# Reshaping an antibody Fv against a DUF2141 protein

The target is a DUF2141 domain-containing protein from Bacteroidales.

Target sequence: MKKLITILFLLATILFNLKAQNTVSIDIAGIENKAGKLYVALFDSKSTFLSNKATGKIVDTTGETTNVSFENITAGDYAVAIFFDENNNGKLDLGEYGIPTEKYGFSNNVDPAIIRRVPVFDECKFPVADNTKVTIKLVSANNKEKGKN

Starting Fv, with its heavy (HC) and light (LC) chains each numbered sequentially: VH: DVQLQESGPSLVKPSQTLSLTCSVTGDSVDYGAWSWIRKFPGNRLEYMGYVAMFGSPYYNPSLKSRISITRDTSKNQYYLDLNSVTTEDTATYYCANYDLYYWGQGTLVTVSA VL: DIVLTQSPATLSVTPGNSVSLSCRASQSISNKLHWYQQKSHESPRLLIKYASTRLSGIPSRFRGRGRGTRFRLSINSVETEDFGMYFCQQSESEPFTFGGGTKLEIK

The two are predicted to dock like this:
């Protein structure tokens, strides 16, 4: 009786600690085998969305897809933004009308070229309650400039 | 079609802040980039800067920390603030898109005591 | 900053004759040179982008050419509505800069 109760208490402690170590795994598609750097940012609030205060990673690409993981993520709502720096100049180059020429992506696959504005946090947010996986496909504005005059 | 229109004061006193509004129809100020340009007496044009959909605004170094360009997506407007003006800031001010295809009609701002 | 030098400062022409306006860059700007017309009391109007690409609605008598540091705008058979200021502008390097302009006036 006492040994079983002690074991259950220890298991509950272990499970509680595992939930505090959630992993957010991001599968990134649409790289099209291009070499470059992916700037991946994880945002935890509306007020920090697309600011320089996000948790971020920079990874190299060499294939059609890549995976990026963020560990020790507490439960809550999060959003992701990705910039693909194909020419390694450390910035998102601007083309006609000041629209980026390189690929980018947002969680929930919100596309700035379709909505014709920068997405907001509430559009990109996804819940993290345990280990969570999201898929983001990189897009460019070149094929989606239909609403531009 | 995209249309831009400047509004703001026509007279500003030295040392004050010049504040202008550009109202945009036909596209979102939150998509692409949006510029301010000025034309001095004597037909000299100066590119002042832009606000972009991602990242920090760009400012011409000649204006240093005096310039601020901001936007309000809900009003579909973007703004020019130029601090600590002198009579040398007397010019016609234009808003325009990034590629300078679409221009406002321009507004003359005179800096005078 | 990239300096654009336009010449001549003033160009007097009889309608029906042809003219050529010069813009020289202080360093290579590839083809990132754009031409504007500004008539009295009007906003600048983009005529030519990327040295040679004429915008929709611009008459074919306007023709741009050049690359690197030397650019020209030609106006074949000048019409009375063509009189005004002409500016070149570069977009190779920030800050973007304008030339000092060429005034095209009736002779």
């Amino acid at each position: 009786m006492k040994k079983l109760i002690t074991i259950l208490f220890l298991l509950a402690t272990i499970l509680f600690n595992l939930k505090a170590q959630n992993t957010v795994s991001i599968d990134i598609a649409g790289i099209e085998n291009k070499a470059g750097k992916l700037y991946v940012a994880l945002f935890d609030s509306k007020s920090t969305f697309l600011s320089n205060k996000a948790t971020g990673k920079i990874v190299d690409t060499t294939g059609e897809t890549t995976n990026v993981s963020f560990e020790n993520i507490t439960a809550g709502d999060y959003a992701v933004a990705i910039f693909f720096d194909e020419n390694n100049n450390g910035k998102l180059d601007l083309g006609e009308y000041g629209i980026p020429t390189e690929k980018y992506g947002f969680s929930n696959n919100v596309d700035p070229a379709i909505i014709r504005r920068v997405p907001v946090f509430d559009e990109c947010k996804f819940p993290v309650a345990d280990n969570t996986k999201v898929t983001i496909k990189l897009v460019s504005a070149n094929n989606k400039e239909k609403g531009k005059n | 079609d995209v249309q831009l229109q400047e509004s703001g004061p026509s007279l500003v006193k030295p040392s004050q802040t010049l504040s202008l509004t550009c109202s945009v129809t036909g596209d979102s100020v939150d998509y692409g980039a949006w510029s301010w340009i000025r034309k001095f007496p004597g037909n000299r044009l100066e590119y002042m800067g832009y606000v972009a959909m991602f990242g920090s605004p760009y400012y011409n170094p000649s204006l240093k920390s005096r310039i601020s360009i901001t936007r309000d997506t809900s009003k579909n407007q973007y703004y020019l603030d130029l601090n600590s003006v002198t009579t040398e800031d007397t010019a016609t001010y234009y808003c325009a898109n990034y590629d300078l295809y679409y221009w406002g009609q321009g507004t003359l701002v005179t800096v005078s005591a | 900053d990239i300096v654009l030098t336009q010449s001549p400062a003033t160009l007097s022409v009889t309608p029906g004759n042809s003219v050529s306006l010069s813009c020289r860059a202080s360093q290579s700007i590839s083809n990132k040179l754009h031409w504007y017309q500004q008539k009295s009391h009007e906003s600048p109007r983009l005529l030519i982008k990327y040295a040679s690409t004429r915008l929709s609605g611009i008459p074919s008598r306007f023709r741009g050419r050049g690359r690197g540091t030397r650019f020209r705008l030609s106006i074949n058979s000048v019409e009375t509505e063509d009189f005004g200021m002409y500016f070149c502008q570069q977009s190779e390097s920030e800050p973007f800069t304008f030339g000092g302009g060429t005034k095209l006036e009736i002779k």

Every structure here, and every gain, loss or tie in binding, is a computational estimate rather than a measurement.

## Trial 1: HC Asp99

Is leucine in place of HC Asp99 bad news for binding?

Result: No, it's neutral news, with predicted binding about the same.

HC Asp99, in CDR-H3, hydrogen bonds to the backbone of target Tyr97, but it also holds a negative charge close to target Glu96. Leucine removes that repulsion, still rests against Glu96, and trades the Tyr97 bond for a backbone-to-backbone one with Glu96. HC Tyr101 also gains a hydrogen bond to Glu96, while CDR-H2 loses contact with target Phe83, Leu94 and some of its hold on Pro100. The gains and losses may cancel. The starting sequence remains the working design.

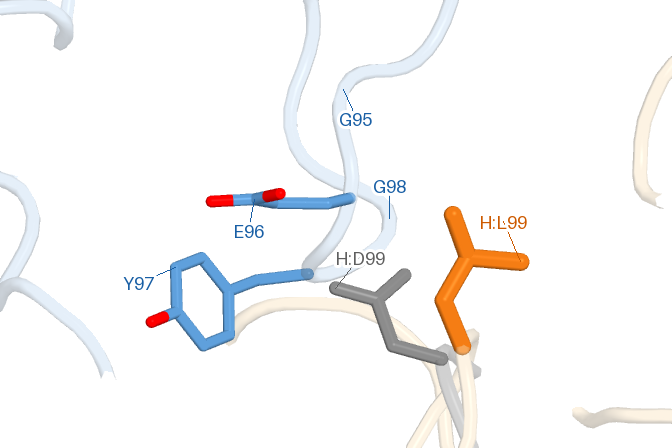
Leucine (orange) in place of HC Asp99 (gray), with target Gly95, Glu96, Tyr97 and Gly98 in blue. In every panel, a dashed line is a polar contact in that particular model; some don't hold up in repeat predictions, and the text doesn't count them.

## Trial 2: HC Asp27 and Tyr101

Do serine in place of HC Asp27 and threonine in place of HC Tyr101 hurt or help binding?

Result: They hurt predicted binding badly.

HC Asp27, in CDR-H1, forms a salt bridge with target Arg116, which neutral serine cannot do. HC Tyr101 has no consistent target contact in the working design, though its ring may support CDR-H3. The variant cannot be reliably placed on the target, and either change could be responsible. Neither is kept.

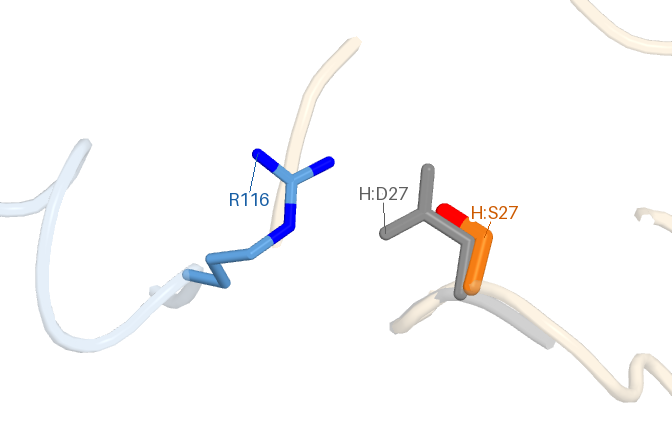
Serine in place of HC Asp27, overlaid on the working design's pose beside target Arg116.

## Trial 3: HC Asp99

In which direction does isoleucine in place of HC Asp99 push binding?

Result: Downward, according to the prediction.

Like leucine, isoleucine removes the charge and touches target Glu96. It also gives up the hydrogen bond to target Tyr97, but makes no backbone bond in return. New hydrogen bonds elsewhere, including one from LC Tyr50 to target Glu96, apparently don't compensate. Since leucine is tolerated, the trouble may be shape: isoleucine branches right beside the backbone and could restrict the loop. The change is dropped.

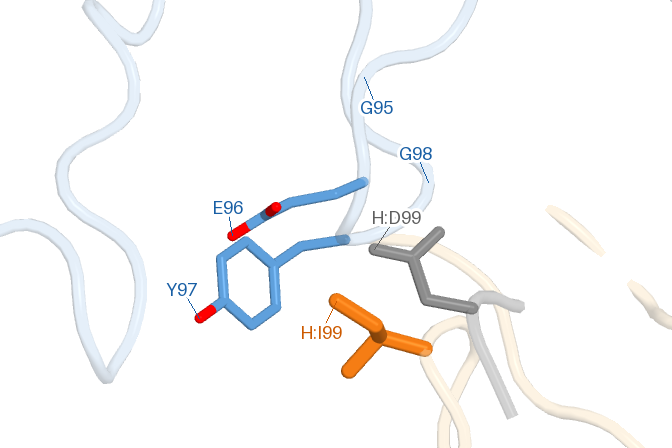
Isoleucine in place of HC Asp99, beside target Gly95 through Gly98.

## Trial 4: HC Tyr98

Is lysine in place of HC Tyr98 bad news for binding?

Result: Yes, predicted binding suffers severely.

This CDR-H3 tyrosine lies against Leu94, Tyr97 and Gly98 in a target loop. An aromatic ring offers that largely nonpolar patch a broad, flat surface, which a slender, charged lysine probably cannot replace. No trustworthy bound arrangement emerges, and the tyrosine stays.

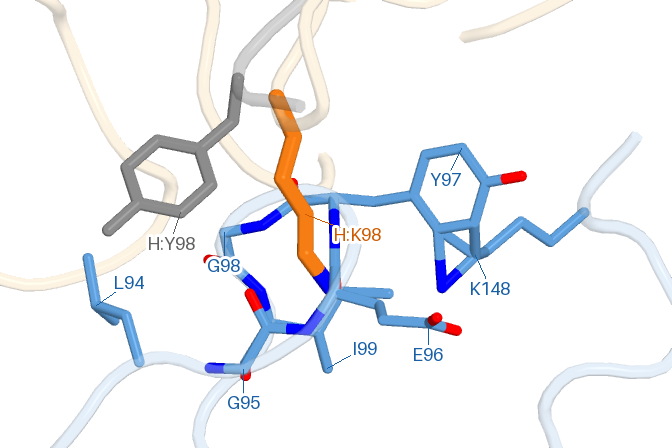
Lysine in place of HC Tyr98, overlaid on the working design's pose near target Leu94 through Ile99 and Lys148.

## Trial 5: HC Tyr31 and Tyr98

Do glutamine in place of HC Tyr31 and serine in place of HC Tyr98 hurt or help?

Result: They hurt, with a large fall in computed binding.

HC Tyr31, in CDR-H1, nestles among target Ile99, Pro112, Ala113, Arg116 and Arg117, while HC Tyr98 covers the loop around target Tyr97. Smaller polar side chains would likely leave both patches poorly covered. The variant's position on the target is uncertain, and the cost of each change can't be separated. Both tyrosines stay.

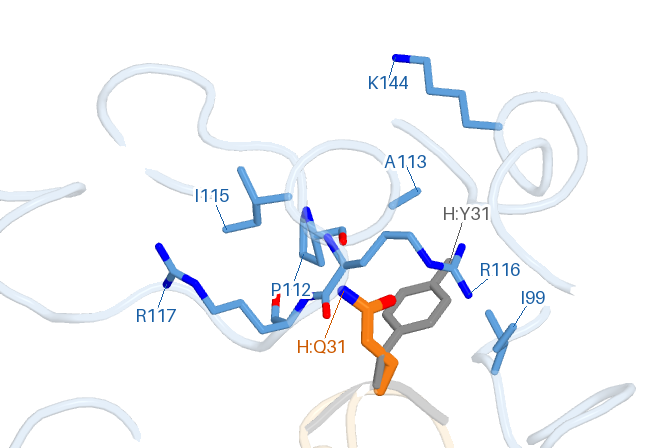
Glutamine in place of HC Tyr31, overlaid on the working design's pose near target Ile99, Pro112, Ala113, Arg116 and Arg117.

## Trial 6: HC Phe54 and Tyr101

Which way do arginine in place of HC Phe54 and glycine in place of HC Tyr101 push binding?

Result: Steeply downward in the prediction.

HC Phe54, in CDR-H2, sits in a hydrophobic cluster of target Phe83, Leu92, Pro100, Phe106, Pro112 and Val118. Burying arginine's charge there should be costly, and glycine at HC position 101 may also loosen CDR-H3. With the changes made together and no dependable model of the complex, both explanations remain inferences. The working design is unchanged.

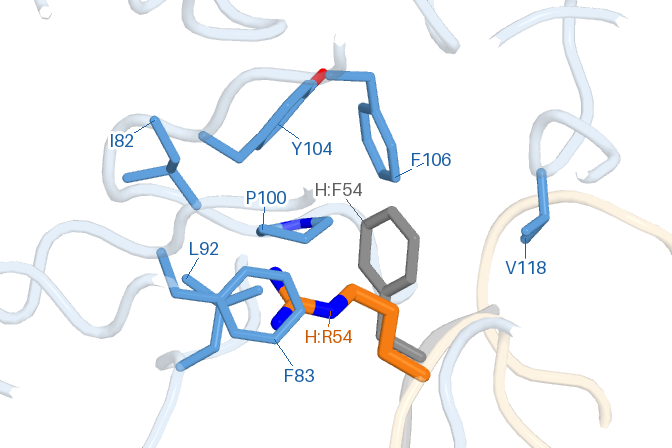
Arginine in place of HC Phe54, overlaid on the working design's pose among target Phe83, Leu92, Pro100, Phe106 and Val118.

## Trial 7: HC Asp27 and Asp99

Are glutamate in place of HC Asp27 and leucine in place of HC Asp99 bad news for binding?

Result: No, good news: predicted binding rises.

Glutamate keeps the salt bridge to target Arg116 with a side chain one carbon longer. Leucine again removes the like charge beside target Glu96 and bonds to it backbone to backbone. Elsewhere, HC Met53 shifts from target Pro100 to Ile99, HC Phe54 reaches target Leu50, and HC Tyr98 meets target Gly95.

Leucine alone is neutral in trial 1, so glutamate appears to matter, either by itself or in partnership. Its reach may let the interface settle more comfortably. Both changes enter the working design.

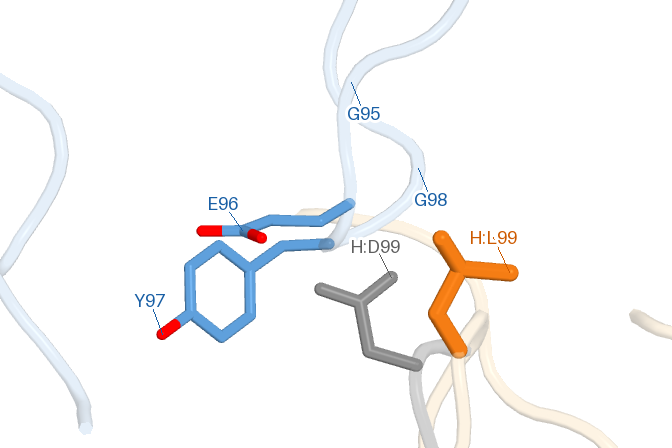
Leucine in place of HC Asp99, with target Gly95, Glu96, Tyr97 and Gly98.

## Trial 8: HC Asp30

Does tyrosine in place of HC Asp30 hurt or help binding?

Result: It hurts, and the predicted loss is large.

HC Asp30, in CDR-H1, tucks against target Arg117 and Val118. A small acid plausibly suits this arginine-rich stretch, whereas tyrosine adds bulk and removes the charge. The variant has no clear binding position, so aspartate stays.

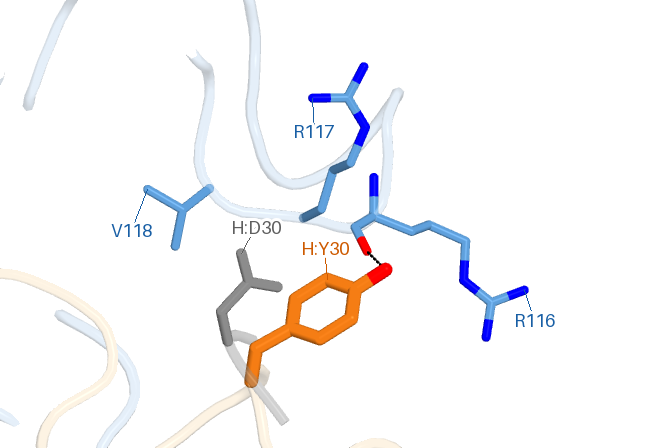
Tyrosine in place of HC Asp30, near target Arg116, Arg117 and Val118.

## Trial 9: HC Ala33

In which direction does leucine in place of HC Ala33 push binding?

Result: Predicted binding goes sharply downward.

HC Ala33, in CDR-H1, touches target Gly98, and its backbone hydrogen bonds to the backbone of target Tyr97. Main chains this close probably leave too little room for leucine, although the modelled complex is too uncertain to confirm a clash. Alanine is retained.

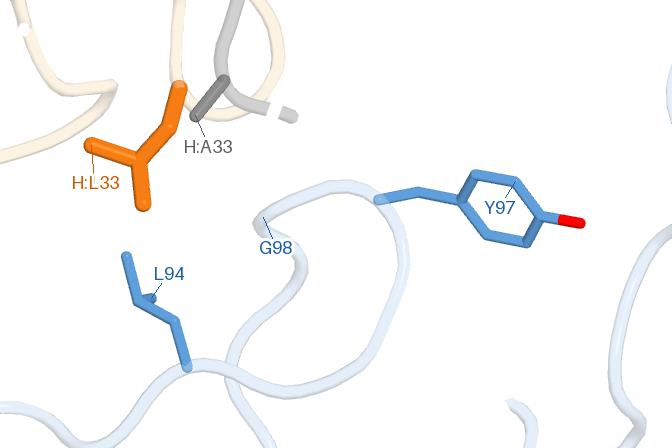
Leucine in place of HC Ala33, near target Leu94, Tyr97 and Gly98.

## Trial 10: HC Tyr31 and Tyr101

Are phenylalanine in place of HC Tyr31 and tryptophan in place of HC Tyr101 bad news?

Result: Yes, computed binding suffers greatly.

Phenylalanine keeps the ring that meets target Ile99, Ala113 and Arg116, but lacks the hydroxyl. In the current working design, HC Tyr101 hydrogen bonds to target Glu96 and leans on target Tyr97, a fit that bulkier tryptophan may not reproduce. No convincing complex emerges to show which change matters more. Even swaps between aromatics can be disruptive, and both are dropped.

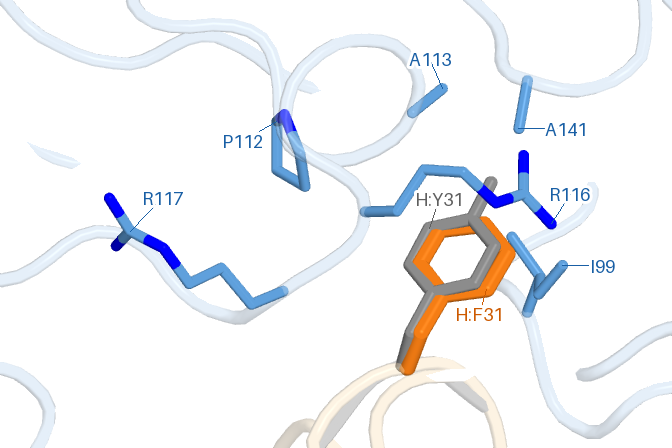
Phenylalanine in place of HC Tyr31, near target Ile99, Pro112, Ala113, Arg116 and Arg117.

## Trial 11: HC Ser28 and Leu99

Do glycine in place of HC Ser28 and phenylalanine in place of HC Leu99 hurt or help?

Result: They hurt predicted binding.

HC Ser28, in CDR-H1, only grazes target Arg116 and Arg117, and glycine makes no lasting contact. Phenylalanine preserves leucine's interactions with target Glu96. Other contacts are reshuffled: for example, HC Tyr31 loses target Arg117, while LC Glu94 gains a salt bridge to target Lys91. These mixed shifts don't clearly explain the decline. Neither change is kept.

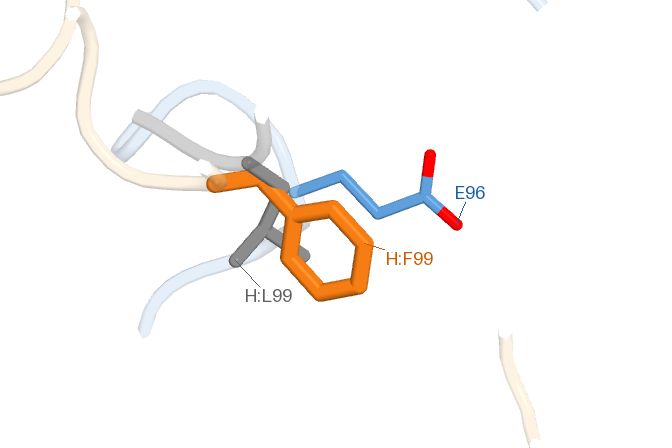
Phenylalanine in place of HC Leu99, beside target Glu96.

## Trial 12: HC Gly32

Which way does threonine in place of HC Gly32 push binding?

Result: Far downward, as modelled.

HC Gly32, in CDR-H1, just brushes target Tyr97, Gly98 and Ile99, but light contact need not mean spare room. A branched side chain could crowd that loop or distort the backbone between HC Tyr31 and Ala33. The variant cannot be positioned with any assurance, and glycine stays.

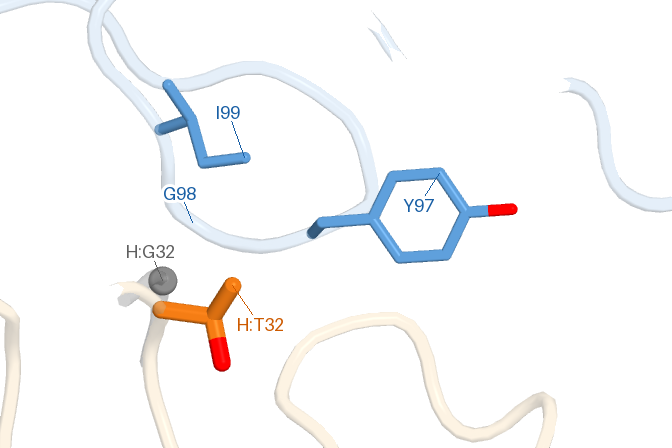
Threonine in place of HC Gly32, overlaid on the working design's pose near target Tyr97, Gly98 and Ile99.

## Trial 13: HC Ser28

Is asparagine in place of HC Ser28 bad news for binding?

Result: No, it's good news, as binding is predicted to rise.

Where serine only skims the target, asparagine's longer amide side chain comes with a hydrogen bond to the backbone of target Arg116. Turning a glancing contact into a specific polar one is the likely source of the gain. HC Asn28 joins the working design.

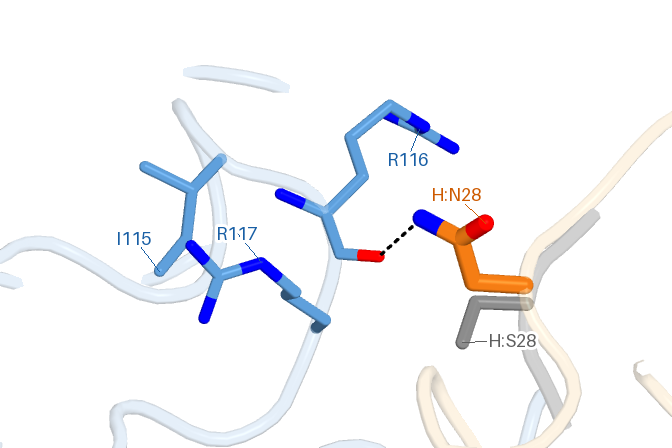
Asparagine in place of HC Ser28, near target Ile115, Arg116 and Arg117.

## Trial 14: HC Leu100

Does glycine in place of HC Leu100 hurt or help binding?

Result: It helps predicted binding.

Neither residue at this CDR-H3 position makes sustained contact with the target. Backbone-to-backbone hydrogen bonds actually disappear between HC Asp30 and target Val118, and between HC Leu99 and target Glu96, so the contacts don't explain the gain. Glycine might relieve strain in the loop. The change is carried forward.

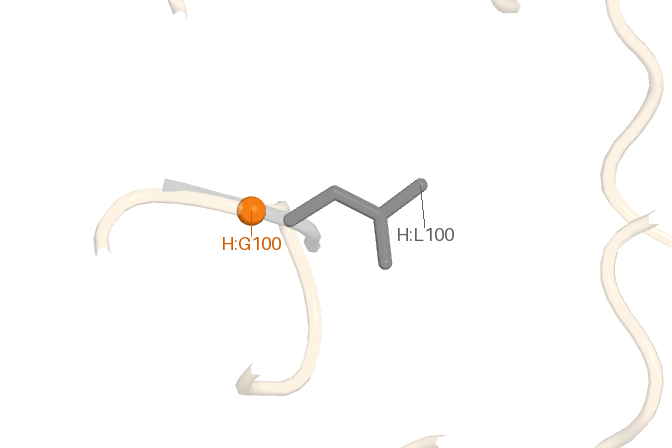
Glycine in place of HC Leu100, with no target residue close enough to be drawn.

## Trial 15: HC Leu99

In which direction does lysine in place of HC Leu99 push binding?

Result: Nowhere much, as predicted binding stays about level.

Lysine still lies against target Glu96 and adds a salt bridge to it, while LC Tyr50 gains a hydrogen bond to the same residue. However, HC Tyr98 loses target Gly95 and Glu96, and HC Asn28 loses target Arg117. The lost packing may offset the new charge pair. Leucine stays.

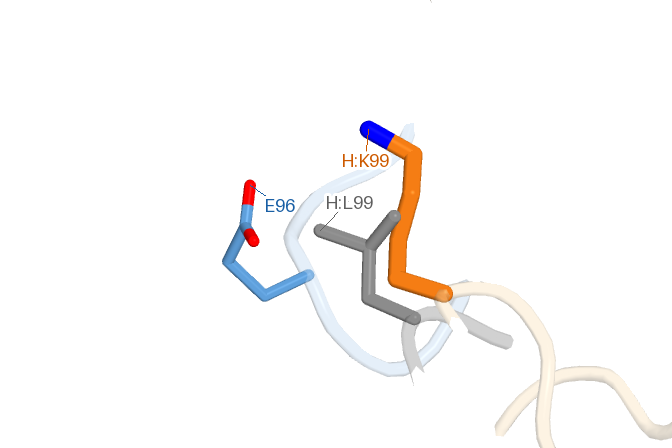
Lysine in place of HC Leu99, beside target Glu96.

## The final design

The best design overall comes from trial 14 and is predicted to bind far better than the start. Its HC carries glutamate in place of Asp27, asparagine in place of Ser28, leucine in place of Asp99 and glycine in place of Leu100.

Final sequence: VH: DVQLQESGPSLVKPSQTLSLTCSVTGENVDYGAWSWIRKFPGNRLEYMGYVAMFGSPYYNPSLKSRISITRDTSKNQYYLDLNSVTTEDTATYYCANYLGYYWGQGTLVTVSA VL: DIVLTQSPATLSVTPGNSVSLSCRASQSISNKLHWYQQKSHESPRLLIKYASTRLSGIPSRFRGRGRGTRFRLSINSVETEDFGMYFCQQSESEPFTFGGGTKLEIK

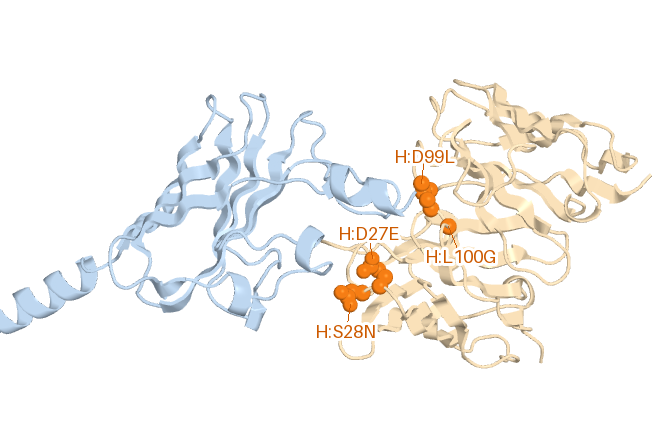
The final complex, with the target pale blue, the binder pale orange and the changed side chains as orange spheres.

## What this target wants

The predictions favor an interface carried by aromatic side chains: HC Phe54 in the hydrophobic cluster around target Phe83 and Phe106, HC Tyr98 along target Leu94 through Gly98, and HC Tyr31 between target Ile99 and Arg116. Every variant that replaces one of these, or HC Tyr101, fares far worse, though only Tyr98 is changed alone.

Along target Arg116 through Val118, they favor polar partners: an acid at HC position 27, preferably glutamate when paired with HC Leu99, asparagine at 28 and a compact aspartate at 30. HC Gly32 and Ala33 are best left small.

Target Glu96 is met by a salt bridge from LC Lys49 and a hydrogen bond from HC Tyr101. Beside it, leucine and lysine serve about equally at HC position 99, where isoleucine is disfavored, and glycine beats leucine at 100. Above all, the predictions argue against adding bulk where CDR-H1 runs close to the target, or putting a charge where an aromatic ring covers nonpolar surface.